# Mutating a minibinder against HypA

The target is the hydrogenase maturation factor HypA from Actinomycetes: MAITQSVVDAVCEHAAGRTVYRVVLEVGALCAVVPDAMDFCFELATEGTVAQGALLDIHTVAARARCRCCDSEFEVAGFILLCPCGSADVEITAGRELRIRSMEVSEQCAPPADAKAMDPR

The starting binder has 63 residues: NPNRYLIFEFDSDGNLSVRVRGDPNARVRVAFDYRRDRWRVWIYFPSEGRLERLTVEFAEIPL

Folding the sequences together gives this model.
Amino acid sequence: MAITQSVVDAVCEHAAGRTVYRVVLEVGALCAVVPDAMDFCFELATEGTVAQGALLDIHTVAARARCRCCDSEFEVAGFILLCPCGSADVEITAGRELRIRSMEVSEQCAPPADAKAMDPR
Amino acid sequence: NPNRYLIFEFDSDGNLSVRVRGDPNARVRVAFDYRRDRWRVWIYFPSEGRLERLTVEFAEIPL
């Protein structure tokens, strides 16, 4: 729920009072997000917000690391940060992303004339 | 115009693009403000003579 609430907070902040129709979210494989669970939590967390009823499209980013021992780059299997050479001395290069790839929102900010009058949430 | 909507997209390099659907005459300009580490967006609607301004601070969401 905490990760989902952070997503909803960011979506609503970017929307700036506009109705949100669709969000495409990039989630790294190492974020331990279950897409179906996030879909459910997103529906709940958006109730009463400008993002209520918005479509959430989750794109998973594969985890990758670079070995400091042999300098090879490899895809991380599950959550095991181990180079095929046997070294655990690795740097994660991908798979920790949590970002908004795209948003579709209404053009008209309802009511956009005074965003300060909107209740902070 | 209730039939217009905005599409914000970040490409693989992290560059923002913005499109307006429902108004083919709308003009969009996007620029990155390196001082404030944020995107600035201007949308001009010629039929209304209106300039809309907004900022986009986050593609990334804190964990």

The binder's first strand pairs with target residues Arg101 to Glu107, while its C-terminal loop runs along target Leu98 to Ile100 and reaches the helix carrying Ser6, Val7, Ala10, Glu13 and His14. All structures and outcomes here come from computation rather than measurement. Each step mutates the best design so far, the incumbent, and is compared with it.

## The paired strand and its surroundings

Step 1 is L6R, and computed binding goes down sharply. Binder Leu6 makes a backbone hydrogen bond with target Val105 and rests against Val105 and Glu107. The mutant has no reliable pose, but a likely reason is that a charged side chain suits the nonpolar valine poorly, even with a glutamate nearby.

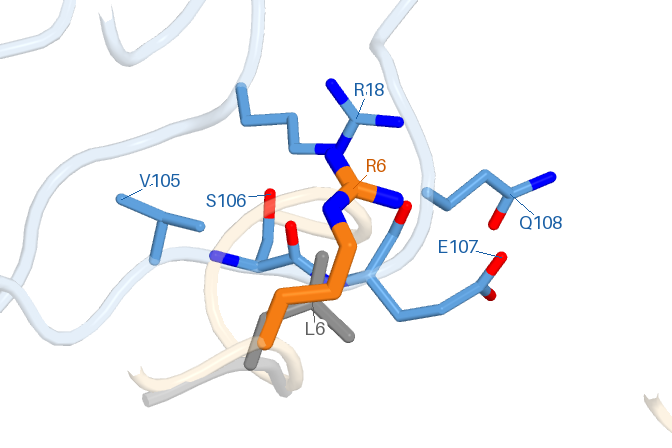
L6R laid onto the earlier pose, with the old side chain gray, the new one orange, and target residues including Val105 and Glu107 blue. Here and below, any dashes link polar atoms that lie close in one sampled model; the text counts only contacts that most of the models share.

Step 2 combines I7Y, F45H and A59Y, and scores far below the incumbent. Originally, binder Ile7 touches target Glu104, Phe45 touches target Glu107, and Ala59 bonds to the backbone of target Ile100. The variant cannot be placed with confidence, and the blame cannot be divided among its mutations.

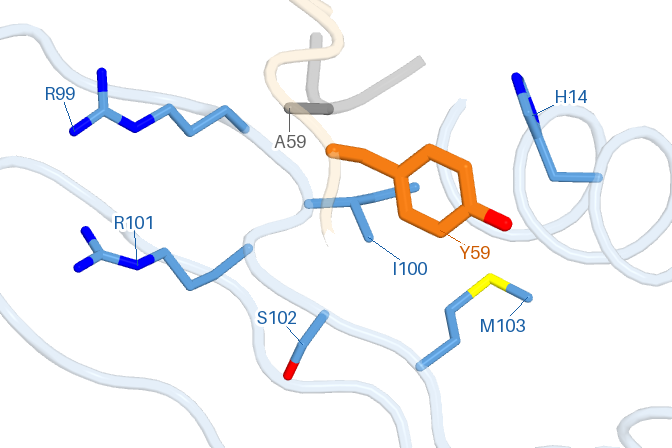
A59Y with target His14 and Arg99 to Met103.

With E9Q in step 3, predicted binding is essentially unchanged. Glutamate and glutamine both lie against target Ser102, which suggests that this contact needs no charge. The binder keeps Glu9.

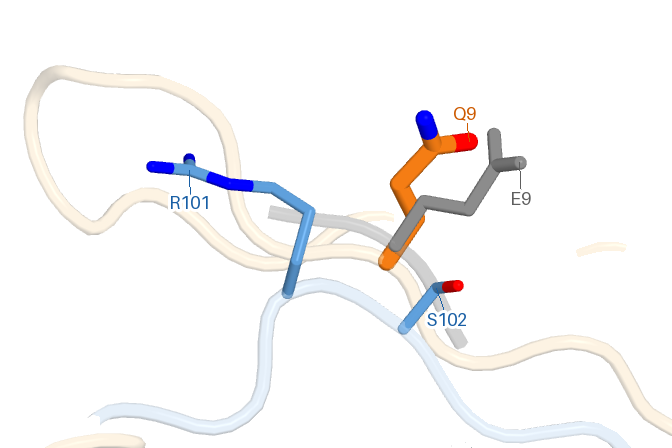
E9Q beside target Arg101 and Ser102.

Step 4, E52W, is computed to be highly unfavorable. Binder Glu52 forms a salt bridge with target Arg18, whereas the mutant has no dependable binding mode. The large indole may be hard to fit here, though this step cannot separate added bulk from lost charge.

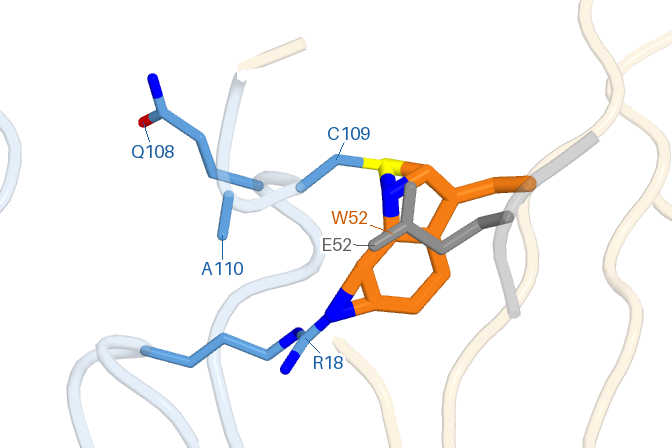
E52W near target Arg18, Gln108 and Cys109.

A59S, in step 5, scores about level with the incumbent. Binder Ala59 has a backbone hydrogen bond to target Ile100, while serine holds no lasting contact. The contacts do not explain why that loss costs so little, and alanine stays.

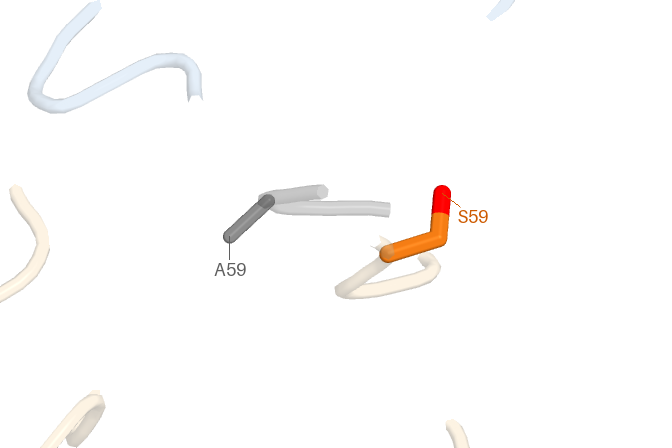
A59S, with the old binder laid onto the new pose and no target residue close enough to draw.

Step 6 brings N1K, I7Y and A59Y, and predicted binding is much weaker. Binder Asn1 only grazes target Glu107 and Gln108, and no trustworthy pose emerges after the change. Both tyrosines also appear in step 2, so crowding near target Glu104 or Ile100 is a reasonable suspicion, although neither is tested alone.

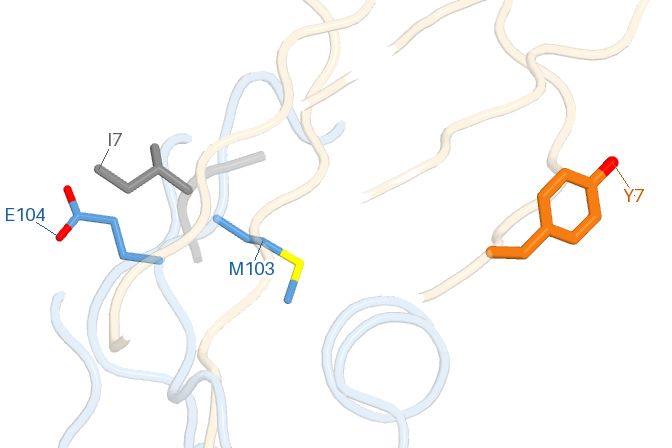
I7Y laid onto the earlier pose, by target Met103 and Glu104.

Under L6S, E9T and I61V in step 7, the modelled interface deteriorates badly, leaving the pose uncertain. In the incumbent, Leu6 covers target Val105, Glu9 meets target Ser102, and Ile61 nestles between the target's helix (Ser6, Val7, Ala10) and strand (Leu98 to Ile100). Shrinking two hydrophobic side chains plausibly sacrifices buried surface, but E9T may contribute too.

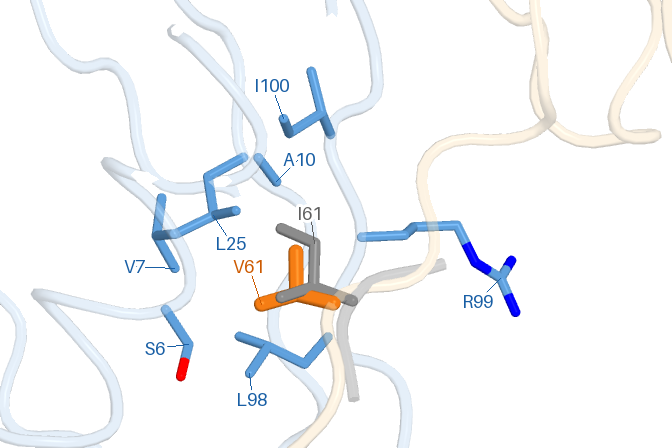
I61V among target Val7, Ala10, Leu98 and Ile100.

Step 8 makes F8P, F58L and E60P, and computed binding goes down steeply. Binder Phe8 pairs with the backbone of target Met103 and leans on Val105, Phe58 brushes target His14, and Glu60 forms a salt bridge with target Arg99. No convincing complex remains. Proline lacks the amide hydrogen used in strand pairing, making F8P a natural suspect, though unproven.

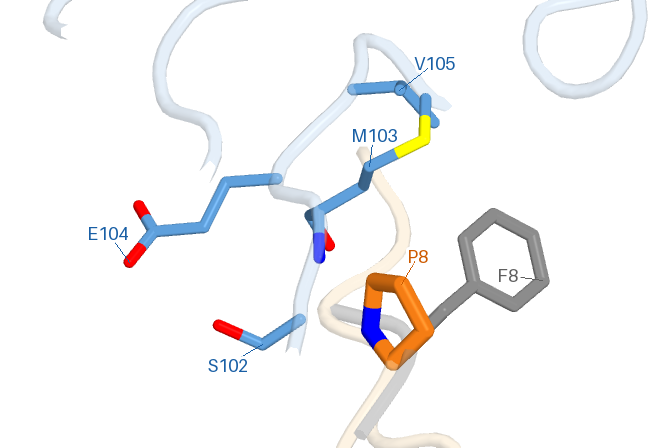
F8P laid onto the earlier pose, along target Ser102 to Val105.

Step 9 is Y5R, and predicted binding is much stronger. Binder Tyr5 simply lies against target Tyr21. Arginine preserves that contact and adds a salt bridge to target Glu104, which also gains one from binder Arg21. The benefit probably comes from a side chain long enough to lie along the ring while delivering positive charge to the acid. This variant becomes the incumbent.

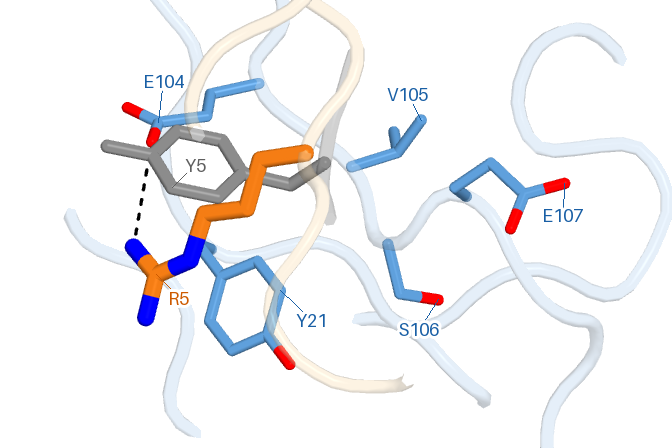
Y5R with target Tyr21 and Glu104 to Glu107.

## The C-terminal loop and the charged contacts

In step 10, E57P scores below the incumbent. Binder Glu57 hardly reaches target His14. Proline settles against target Glu13, and binder Phe10 now meets His14, but Phe10 loses its backbone bond to target Arg101 and binder Glu60 its salt bridge to target Arg99. With its present neighbors, proline may constrain the loop awkwardly.

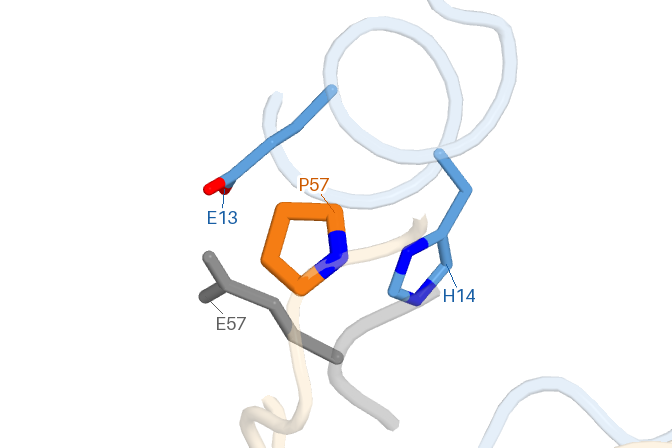
E57P beside target Glu13 and His14.

R4I, I7T and E60I make up step 11, where the modelled interface deteriorates markedly. Binder Ile4 retains the backbone bond and packing with target Glu107 but loses arginine's salt bridge. Ile60 likewise gives up the bridge to target Arg99, Thr7 only skims target Glu104, and Phe10 loses its bond to target Arg101. The missing charge pairs probably matter, though no mutation is isolated.

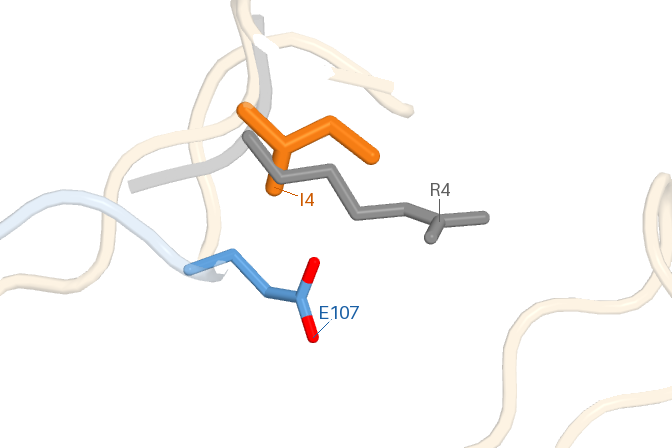
R4I next to target Glu107.

Step 12, E57L, leaves computed binding about where it was. Leucine makes fuller contact with target Glu13 and His14 than glutamate does, while binder Ala59 stops packing against target Ile100. The two effects may cancel, and the mutation is not kept.

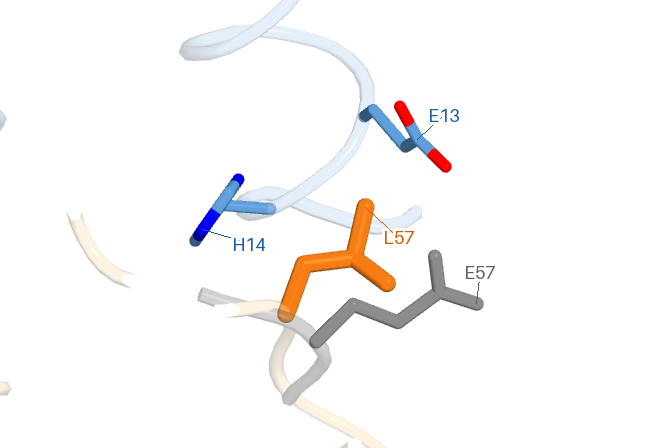
E57L with target Glu13 and His14.

With F58P in step 13, computed binding goes up substantially. Binder Phe58 had only a glancing contact with target His14. Now the backbones of Pro58 and Glu57 both hydrogen-bond to that histidine, Glu57 rests against target Glu13, and binder Asp11 gains a backbone hydrogen bond to target Arg99.

Proline's ring restricts the backbone, so it may hold the loop in a shape that suits His14. That apparently outweighs losing binder Phe10's bond to target Arg101 and some loop packing on target Arg99 and Ile100. Pro58 is carried forward.

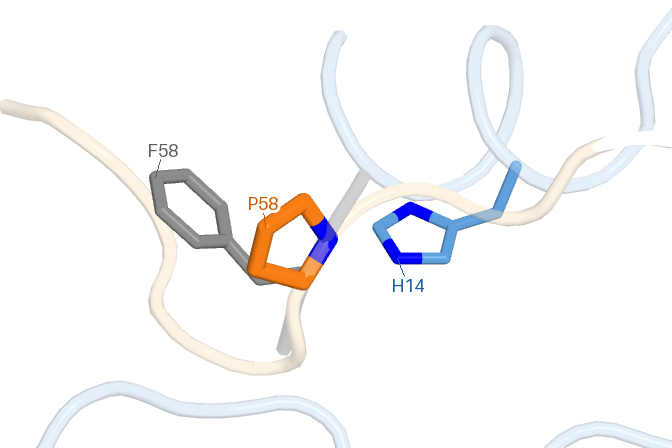
F58P next to target His14.

Step 14 applies N1S, E52L and E57P, and the modelled interface improves. Binder Ser1 makes no persistent contact. In the incumbent, Glu52 sits near target Glu107 and Glu57 near target Glu13, both pairings of like charge. Leu52 now lies against Glu107, and Pro57 keeps the contacts with Glu13 and His14 without the charge. Binder Arg38 gains a salt bridge to target Glu13, and Phe10 reaches target His14.

Relief of repulsion is a plausible explanation. E57P alone was unfavorable in step 10, so either the adjacent Pro58 changes its effect or the other mutations compensate. All three enter the incumbent.

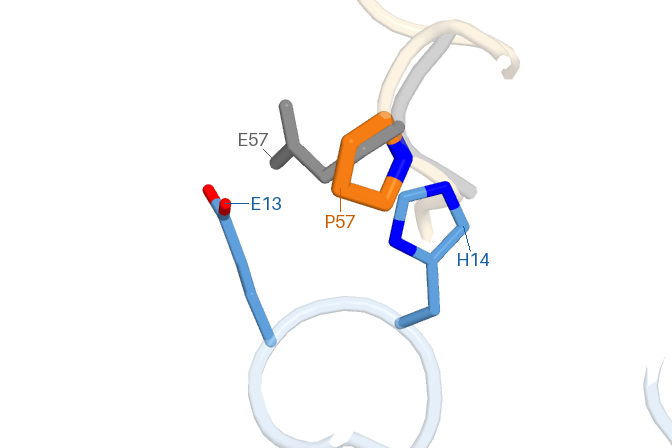
E57P alongside target Glu13 and His14.

## The hydrophobic patches and the first strand

Step 15 combines L6S, P57H and I61W, and predicted binding is far weaker, with no credible pose. These replace the binder's contacts with target Val105, with Glu13 and His14, and with the pocket between helix and strand. Serine may cover Val105 poorly and tryptophan may overfill the pocket, but their effects cannot be separated from that of P57H.

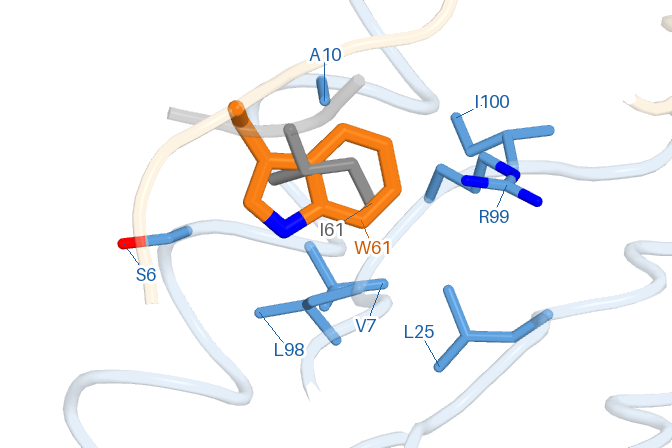
I61W among target Val7, Ala10, Leu98 and Ile100.

L6F, A31V and L63Q in step 16 score on a par with the incumbent, which stays. Binder Phe6 retains leucine's contacts and adds target Arg18, while Phe45 and Leu52 lose touch with target Glu107, possibly an even trade. Binder position 31 remains off the interface, and Gln63 meets target Leu98 as leucine did.

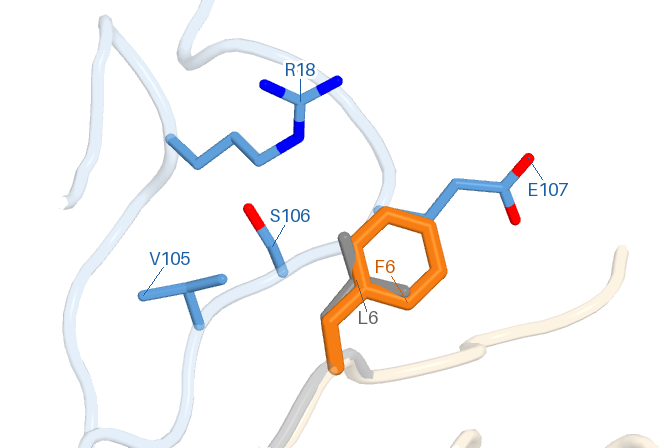
L6F near target Arg18, Val105 and Glu107.

Step 17 makes S1P, R5H and R35D, and computed binding barely moves. Binder positions 1 and 35 have no stable target contact before or after. His5 still lies against target Tyr21 and Glu104, with a hydrogen bond replacing the salt bridge, so a polar partner for Glu104 may suffice. None of these is retained.

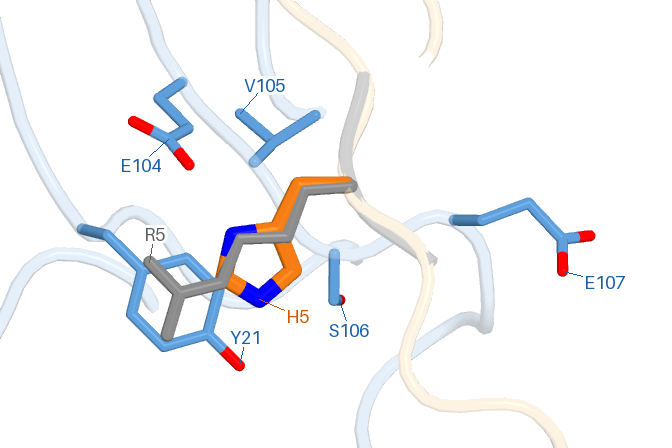
R5H by target Tyr21 and Glu104.

For R5H, L6F and L63Q in step 18, predicted binding is much the same, and the incumbent stands. Binder His5 again hydrogen-bonds to target Glu104, Phe6 reaches target Arg18, and Gln63 touches target Leu98, while Phe45 and Leu52 come away from target Glu107. These look like tolerated alternatives with no combined benefit.

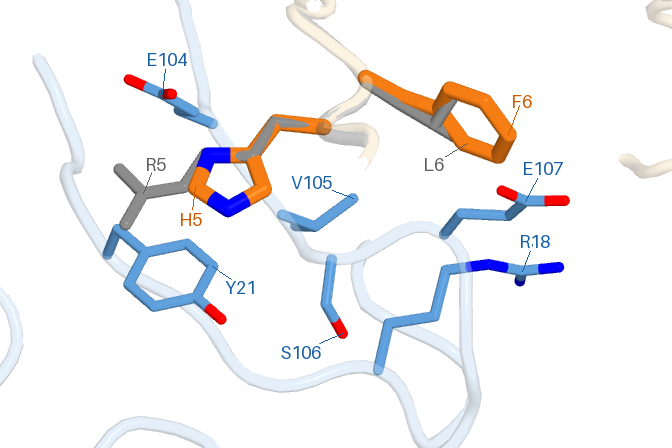
L6F and R5H with target Arg18, Tyr21, Glu104 and Val105.

## What the HypA site wants

The best design overall comes from step 14. It carries N1S, Y5R, E52L, E57P and F58P, scores far above the start, and has a confidently predicted interface: SPNRRLIFEFDSDGNLSVRVRGDPNARVRVAFDYRRDRWRVWIYFPSEGRLLRLTVPPAEIPL

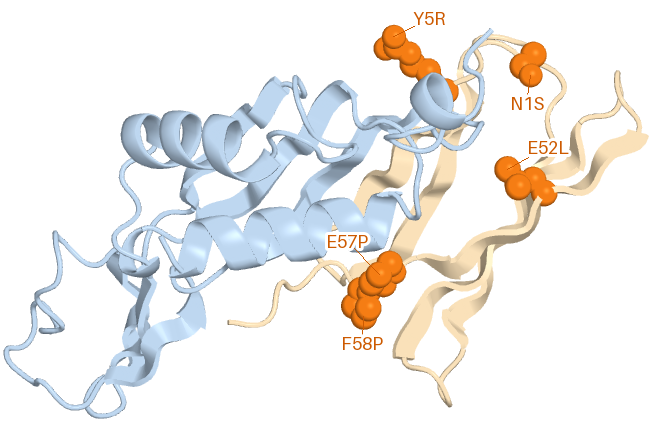
The whole final complex, with the target pale blue, the binder pale orange, and side chains that differ from the start as orange spheres.

The predictions favor a binder strand whose positions 4, 6, 8 and 10 pair with the backbone of target Glu107, Val105, Met103 and Arg101. Binder position 6 does well with leucine or phenylalanine, covering target Val105 alongside binder Phe8. Position 5 prefers a side chain that touches target Tyr21 and bonds to Glu104, as arginine and histidine do.

In the binder's loop, they favor proline at 58, with backbone hydrogen bonds to target His14, and isoleucine at 61 in the pocket, although its replacements appear only alongside other mutations. Around these anchors, the best model has complementary charges: binder arginines 4, 21, 38 and 50 face target glutamates, binder Glu60 faces target Arg99, and binder positions 52 and 57 are uncharged.

The predictions argue against arginine at 6, tryptophan at 52, and proline at 57 while phenylalanine occupies 58. With less certainty, since the evidence comes from combinations, they also disfavor proline within the paired strand, serine at 6, tyrosines at 7 and 59, and removal of the salt bridges at 4 and 60.